The starting design is a 63-residue minibinder that sits against a largely helical surface of its target, a Ppx/GppA phosphatase domain-containing protein.

Target sequence: MTSPTVALHIGSEQTEITVRQENGDVTQLRLTLGSQLTSLGYFRHSPPTPDEMENAIMAVEDEIMRVRHDIPTNAKLTSADNDIRALARLAGVAENEQMPLSVEAVERTFDRLALVINGHPASFEGIPDGNDFAATLLILREFMHHLQFGEVVVKGAKFVL

Starting design: MRRIKLTEEERRLLEEMRKFRFFPYIGSLAILIAENPGEIAEGISEEELRWLLESFRKFLRSR

Computed backbone of the complex, before any changes:
Amino acid sequence: MTSPTVALHIGSEQTEITVRQENGDVTQLRLTLGSQLTSLGYFRHSPPTPDEMENAIMAVEDEIMRVRHDIPTNAKLTSADNDIRALARLAGVAENEQMPLSVEAVERTFDRLALVINGHPASFEGIPDGNDFAATLLILREFMHHLQFGEVVVKGAKFVL
Amino acid sequence: MRRIKLTEEERRLLEEMRKFRFFPYIGSLAILIAENPGEIAEGISEEELRWLLESFRKFLRSR
Repeated sequence: MTSPTVALHIGSEQTEITVRQENGDVTQLRLTLGSQLTSLGYFRHSPPTPDEMENAIMAVEDEIMRVRHDIPTNAKLTSADNDIRALARLAGVAENEQMPLSVEAVERTFDRLALVINGHPASFEGIPDGNDFAATLLILREFMHHLQFGEVVVKGAKFVL
Repeated sequence: MRRIKLTEEERRLLEEMRKFRFFPYIGSLAILIAENPGEIAEGISEEELRWLLESFRKFLRSR
């Protein structure tokens, strides 16, 4: 029996979570979160204001907690998302077939976004401009934090499960 | 772990910061201060901390 696997896809209009249990059973969960859905729904400014981010965090947390009990805590987290692969590269992960991105690296990147939200230029912090990036980073960080995933391994789409 | 001496006002600001969702991401290091008054967790410079506290003061005033 292999450990359960969770594949995360943060799309523009929805977030899909695919769970493969130890016995091979596969289920899909859908969250009303997405890079465009969340950014357009909560961010009126570029970069977002602190109040806008506060409200977005609450909404993302609520959605994740809605499905928390459907996600195995001992699972391996994977993704095929190009945006998450780009985040792994930004964090210094060498380009490879499998690219592990730690929750600590995600949190450090979110800390840099928070400085931009509070007035630092994005170029000083070495992160992409753009509210879609901010939304994707927020969703990934909240997912990993609240579900206690220490890393996400970026793989090709054929290998995430 | 490096230690930074905080004024009483700064300590109160860090505790107030914990009541919000956004600022604890920046101030997650501040949570570790509660174990020893006047300490700050590794991972943020004294300059960054002072800047964060001023940003939080501005945030509170704007509400």

All structures and binding effects here are computed, not measured. The binder's second helix presents R21, F22, F23 and Y25, with F22 nestled among target residues P50, M53, E54, I57, A114 and I117. Just before that helix, binder F20 rests on target E54. The fourth helix lays W51 against target L115, N118 and H120, and F59 against target P50 and D51.

Trial 1 makes the mutation Y25Q. The tyrosine lies against target I57, F110 and R141, and hydrogen-bonds to R141. If Y25Q is introduced, the predicted verdict for binding is improvement. Glutamine gives up target F110 but keeps the other contacts and adds a hydrogen bond to target E142. Its amide, both donor and acceptor, probably suits these oppositely charged neighbours. This variant becomes the current lead.

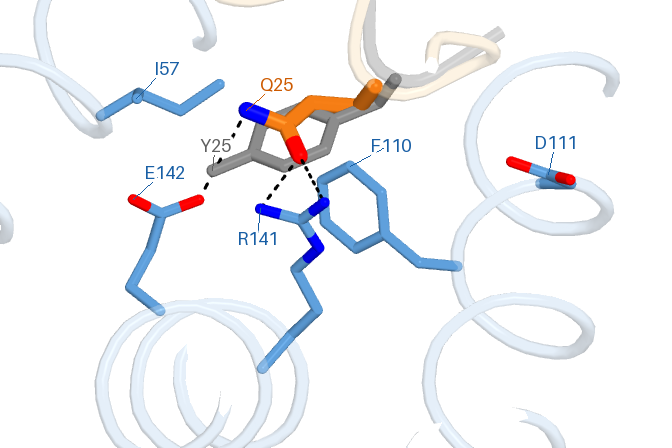
Y25Q near target I57, R141 and E142, with the old side chain gray, the new one orange and target residues blue. Dashes in these pictures mark polar contacts in a single prediction; a bond that most other predictions lack is treated as absent in the text.

Trial 2 tests R21W. The arginine runs along target E54, I57 and M58, bonding to E54 through its backbone and forming a salt bridge with target E61. Applied to this binder, R21W is predicted to be severely detrimental to binding. No reliable bound arrangement emerges, perhaps because a rigid, neutral indole cannot replace a flexible, charged chain beside acidic residues. R21 stays.

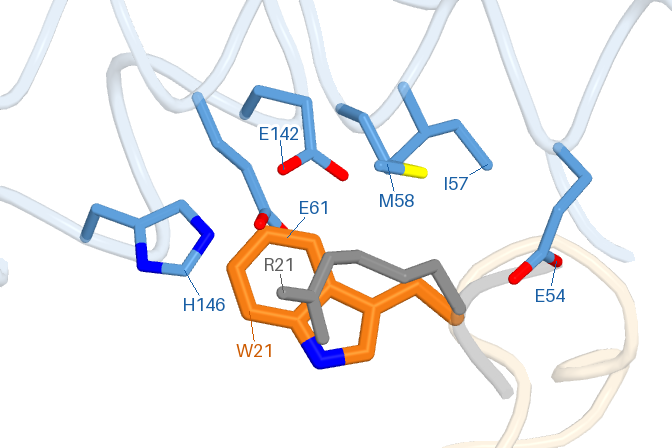
R21W laid onto the earlier design's pose, near target E54, I57, M58 and E61.

Trial 3 combines F22H, Q25F and E48F. F22 occupies a hydrophobic pocket that includes target M53, I57 and F110, Q25 hydrogen-bonds to target R141 and E142, and E48, in the fourth helix, touches target H120. For predicted binding, the combination is highly detrimental. The variant cannot be placed with confidence and is dropped. Putting a polar ring in the pocket and a nonpolar one beside charges could both hurt, though their effects cannot be separated.

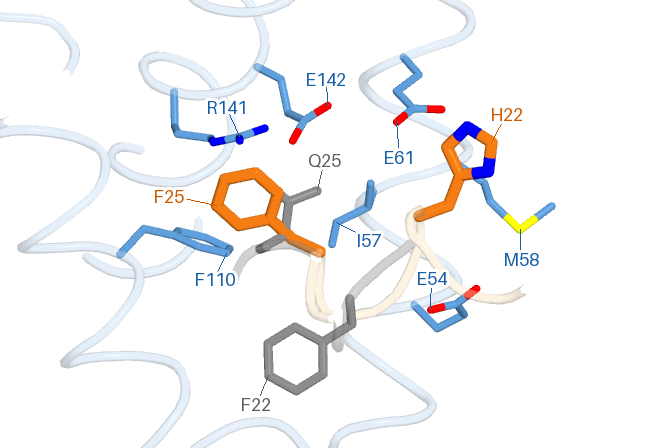
F22H and Q25F laid onto the earlier design's pose, near target I57, F110, R141 and E142.

Trial 4 introduces F20N, at a loop residue whose only target contact is E54. With this mutation, expected binding goes down sharply, and the complex has no dependable geometry. So modest a contact hardly explains the loss; the ring may also help position the binder's second helix. F20 is retained.

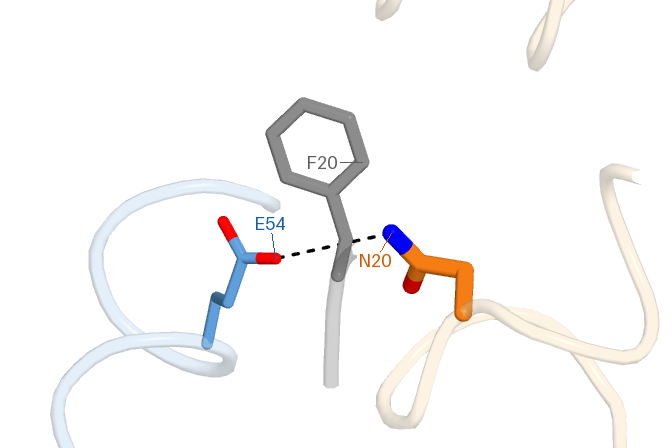
F20N beside target E54.

Trial 5 pairs F20H with I26V, in the loops flanking the second helix. F20 touches target E54, and I26 touches target A114. When both are introduced, the computed verdict is severe impairment. The binding mode is unresolved and neither is kept. A need for phenylalanine at binder position 20 would fit trial 4, but the shorter valine may also contribute.

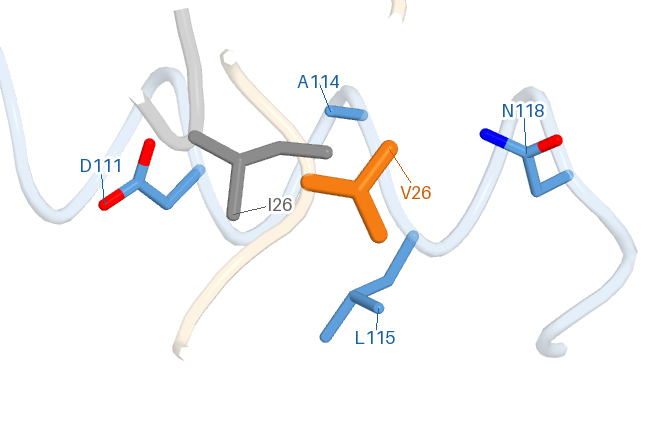
I26V near target D111, A114, L115 and N118.

Trial 6 brings together R21K, F23G and I44Y. R21 pairs with target E61, F23 covers target P50 and N118, and the loop residue I44 has no persistent target contact. Applied to the current lead, the set is predicted to be very detrimental. It yields no trustworthy pose and is discarded. Glycine removes a ring and tends to loosen helices, making F23G a plausible but unproven cause.

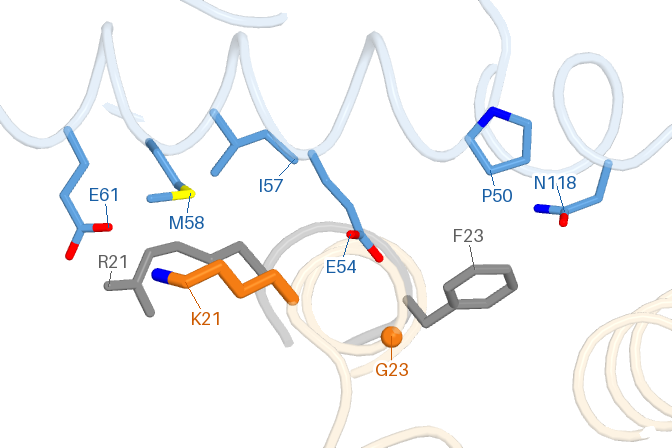
R21K and F23G near target P50, E54, E61 and N118.

Trial 7 tests F23V, E42Q and E47V. F23 meets target P50 and N118, E42 lies in a loop without a regular target partner, and E47, in the fourth helix, hydrogen-bonds to target H120. For modelled binding, these mutations are strongly detrimental. New contacts cannot be assigned, although reduced packing and a lost hydrogen bond are both reasonable suspects. The current lead stands.

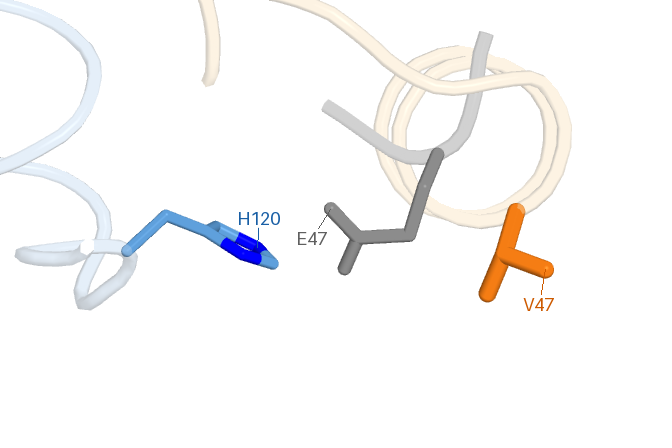
E47V beside target H120.

Trial 8 makes F22W alone. The phenylalanine is surrounded by target P50, M53, I57, F110, A114 and I117, while its backbone bonds to target E54. What happens to predicted binding is that it falls steeply. No convincing complex forms in the model. Since tryptophan is also aromatic and largely hydrophobic, the pocket appears selective for size and shape. F22 stays.

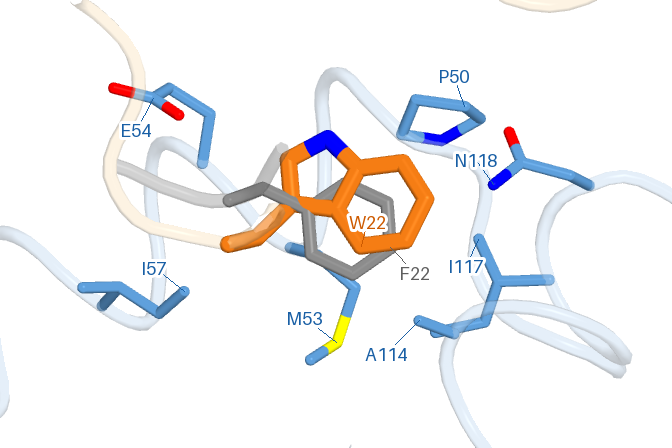
F22W among target P50, M53, I57, A114 and I117.

Trial 9 makes F23H, replacing the ring that lies on target P50 and N118. If this mutation is introduced, the expected verdict is major impairment. The binder's placement becomes uncertain, and F23 is kept. Together with the sets containing glycine and valine here, this suggests a need for a large nonpolar ring, a common partner for proline.

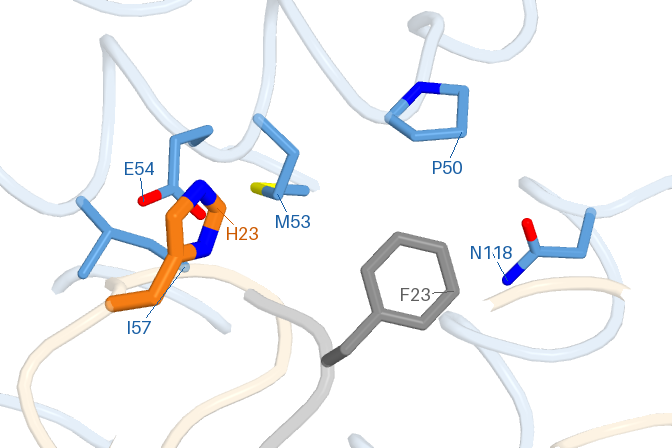
F23H laid onto the earlier design's pose, near target P50 and N118.

Trial 10 combines Q25R and I40V. Q25 touches target I57 and hydrogen-bonds to target R141 and E142, whereas I40, in a loop, makes no lasting target contact. Applied to this binder, the pair is predicted to be beneficial for binding. R25 still touches target I57 and forms salt bridges with target E61 and E142, which probably outweigh the nearby like charge of target R141. V40 gains no steady contact, though an indirect effect is possible. Both mutations enter the current lead.

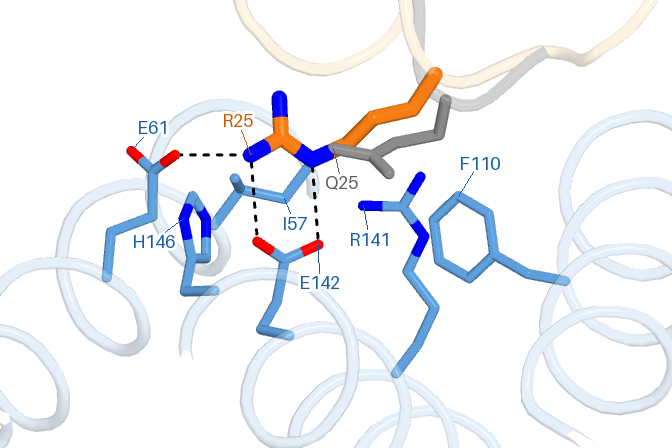
Q25R near target I57, E61, R141 and E142.

Trial 11 tests G27I with K58R. G27, in the third helix, makes a backbone hydrogen bond to target D111; K58, in the fourth, has no consistent target partner. For computed binding, the pair is detrimental. I27 loses the backbone bond, while R58 only grazes target N118. A branched side chain may prevent the close approach that glycine allows. The current lead is unchanged.

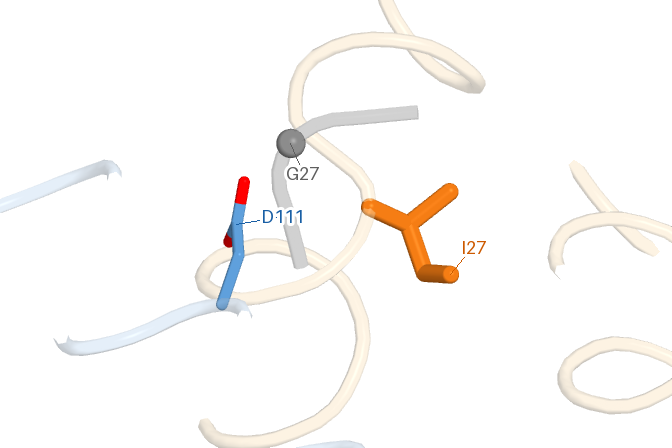
G27I beside target D111.

Trial 12 introduces R18K, K58R and F59W. Neither R18, in the first helix, nor K58 steadily engages the target, while F59 lies against target P50, D51 and E54. With these mutations, predicted binding goes up. W59 keeps target P50 and D51 and adds a hydrogen bond to D51, plausibly the source of the gain, since K18 and R58 remain unengaged. No variant isolates it, however, and other contacts shift. Binder I26 and S28 gain contacts with target D111, and R25 gains a backbone hydrogen bond with target R141, while F20 and W51 lose packing against target E54 and N118, respectively. All three mutations carry forward.

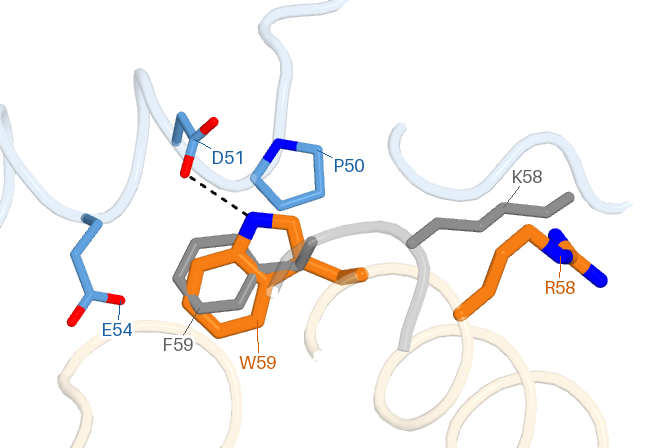
F59W and K58R, shown with target P50, D51 and E54.

Trial 13 combines F20Y, F22W and I26V. F20 now only brushes target E54, F22 fills the hydrophobic pocket, and I26 contacts target D111 and A114. If all three are introduced, the modelled verdict is severe impairment. Y20 rests on target E54 and W22 adds a hydrogen bond to target N118, but V26 loses target D111, and R25 loses its packing and backbone bond with target R141. The larger ring may displace its neighbours, in keeping with trial 8, though the blame could be shared. None is retained.

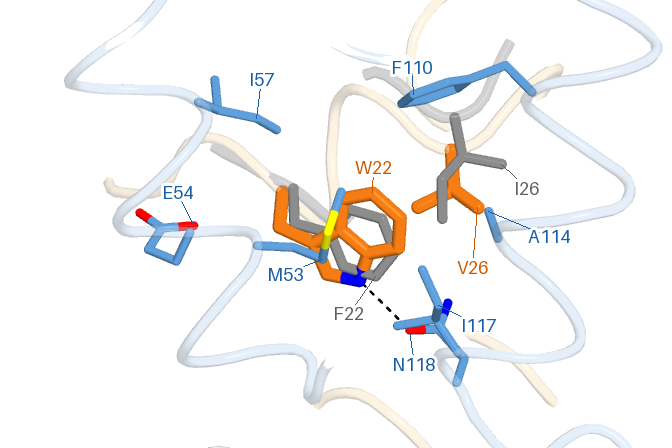
F22W and I26V near target M53, I57, F110, A114 and N118.

Trial 14 pairs I26V with S28R. I26 leans on target D111 and A114, and S28, in the third helix, hydrogen-bonds to that aspartate through both backbone and side chain. Applied to the current lead, the pair is predicted to be highly detrimental. V26 keeps only target A114, R28 finds no stable partner, and the backbone bond between R25 and target R141 disappears. Target D111 seems to favor closely fitted donors over a long cationic chain, although the valine's share is unknown. Both are dropped.

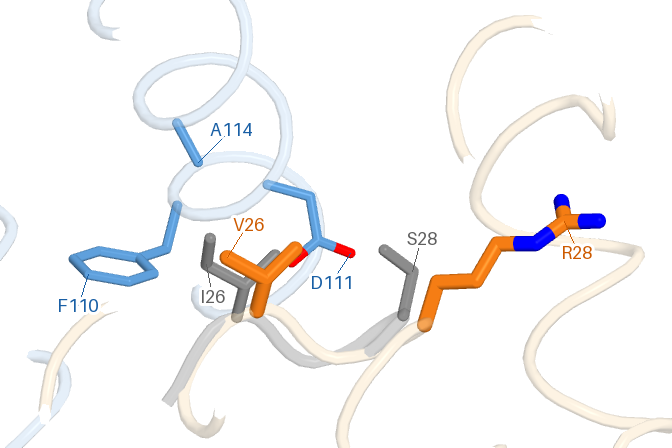
I26V and S28R near target F110, D111 and A114.

Trial 15 makes L52F in the fourth helix, where leucine meets target A114 and L115. For expected binding, the mutation is strongly detrimental. F52 touches the same residues, but I26 packing and an S28 hydrogen bond to target D111 are lost, as is the salt bridge from E48 to target R112. The bulkier ring probably wedges the surfaces apart. L52 stays.

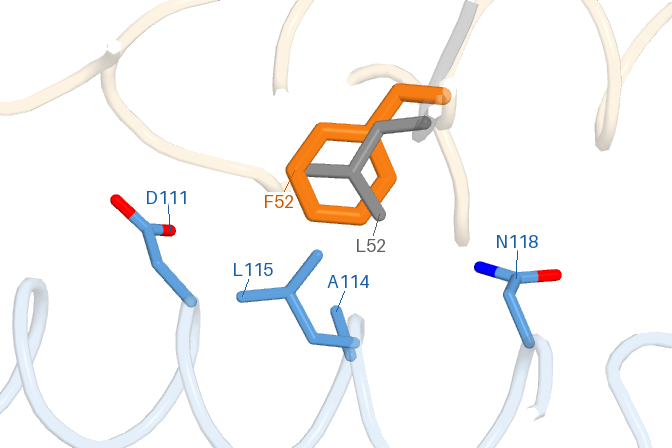
L52F near target D111, A114, L115 and N118.

Trial 16 tests I26N, E48L and W51N. I26 contacts target D111 and A114, and E48 pairs with target R112 while touching target L115 and H120. W51 lies along the target's G119, H120 and P121 loop and bonds to the backbone of target N118. With this set, computed binding drops sharply. No credible pose remains, and the set is rejected. Losses of hydrophobic surface and charge pairing may both matter.

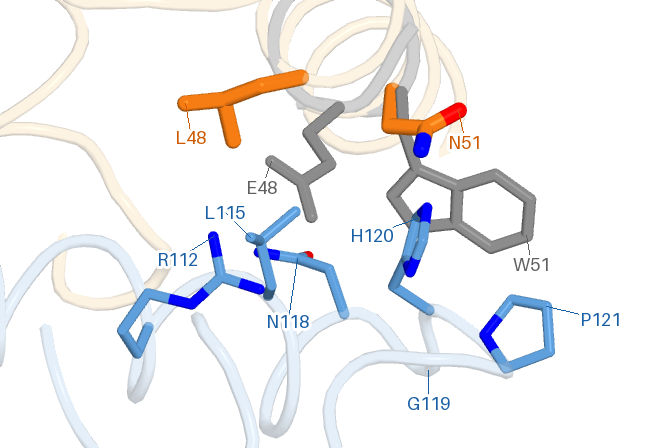
E48L and W51N laid onto the earlier design's pose, near target R112, L115, N118, H120 and P121.

The best design overall is that of trial 12, carrying R18K, Y25R, I40V, K58R and F59W relative to the start. It is predicted to bind far better than the starting design, and its interface is modelled with confidence.

Final design: MRRIKLTEEERRLLEEMKKFRFFPRIGSLAILIAENPGEVAEGISEEELRWLLESFRRWLRSR

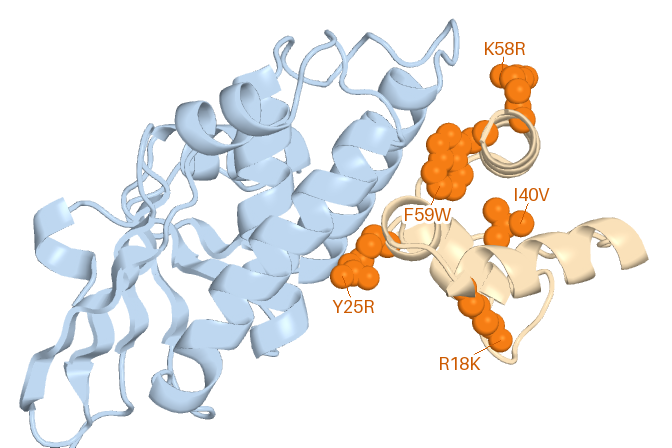
The whole final complex, with the target pale blue, the binder pale orange and side chains that differ from the start as orange spheres.

The predictions favor a binder with a closely fitted hydrophobic centre: F22 in the pocket around target M53, I57 and F110, F23 over target P50, and L52 against target A114 and L115. Phenylalanine is also favored at binder position 20, for reasons its contacts leave unclear. Around this centre, the preference is for long, positively charged side chains at binder positions 21 and 25, facing target E54, E61 and E142.

With less certainty, because the evidence comes from combined mutations, the predictions favor I26 followed by the small G27 and S28 beside target D111. The same holds for acidic E47 and E48 near target H120 and R112, and for tryptophans at binder positions 51 and 59 that both pack and hydrogen-bond. The changes to avoid are larger rings at binder positions 22 and 52, tryptophan at 21, smaller or more polar residues at 23, and probably bulk at 27 and 28. On this surface, an added contact appears to help only when the surrounding fit largely survives.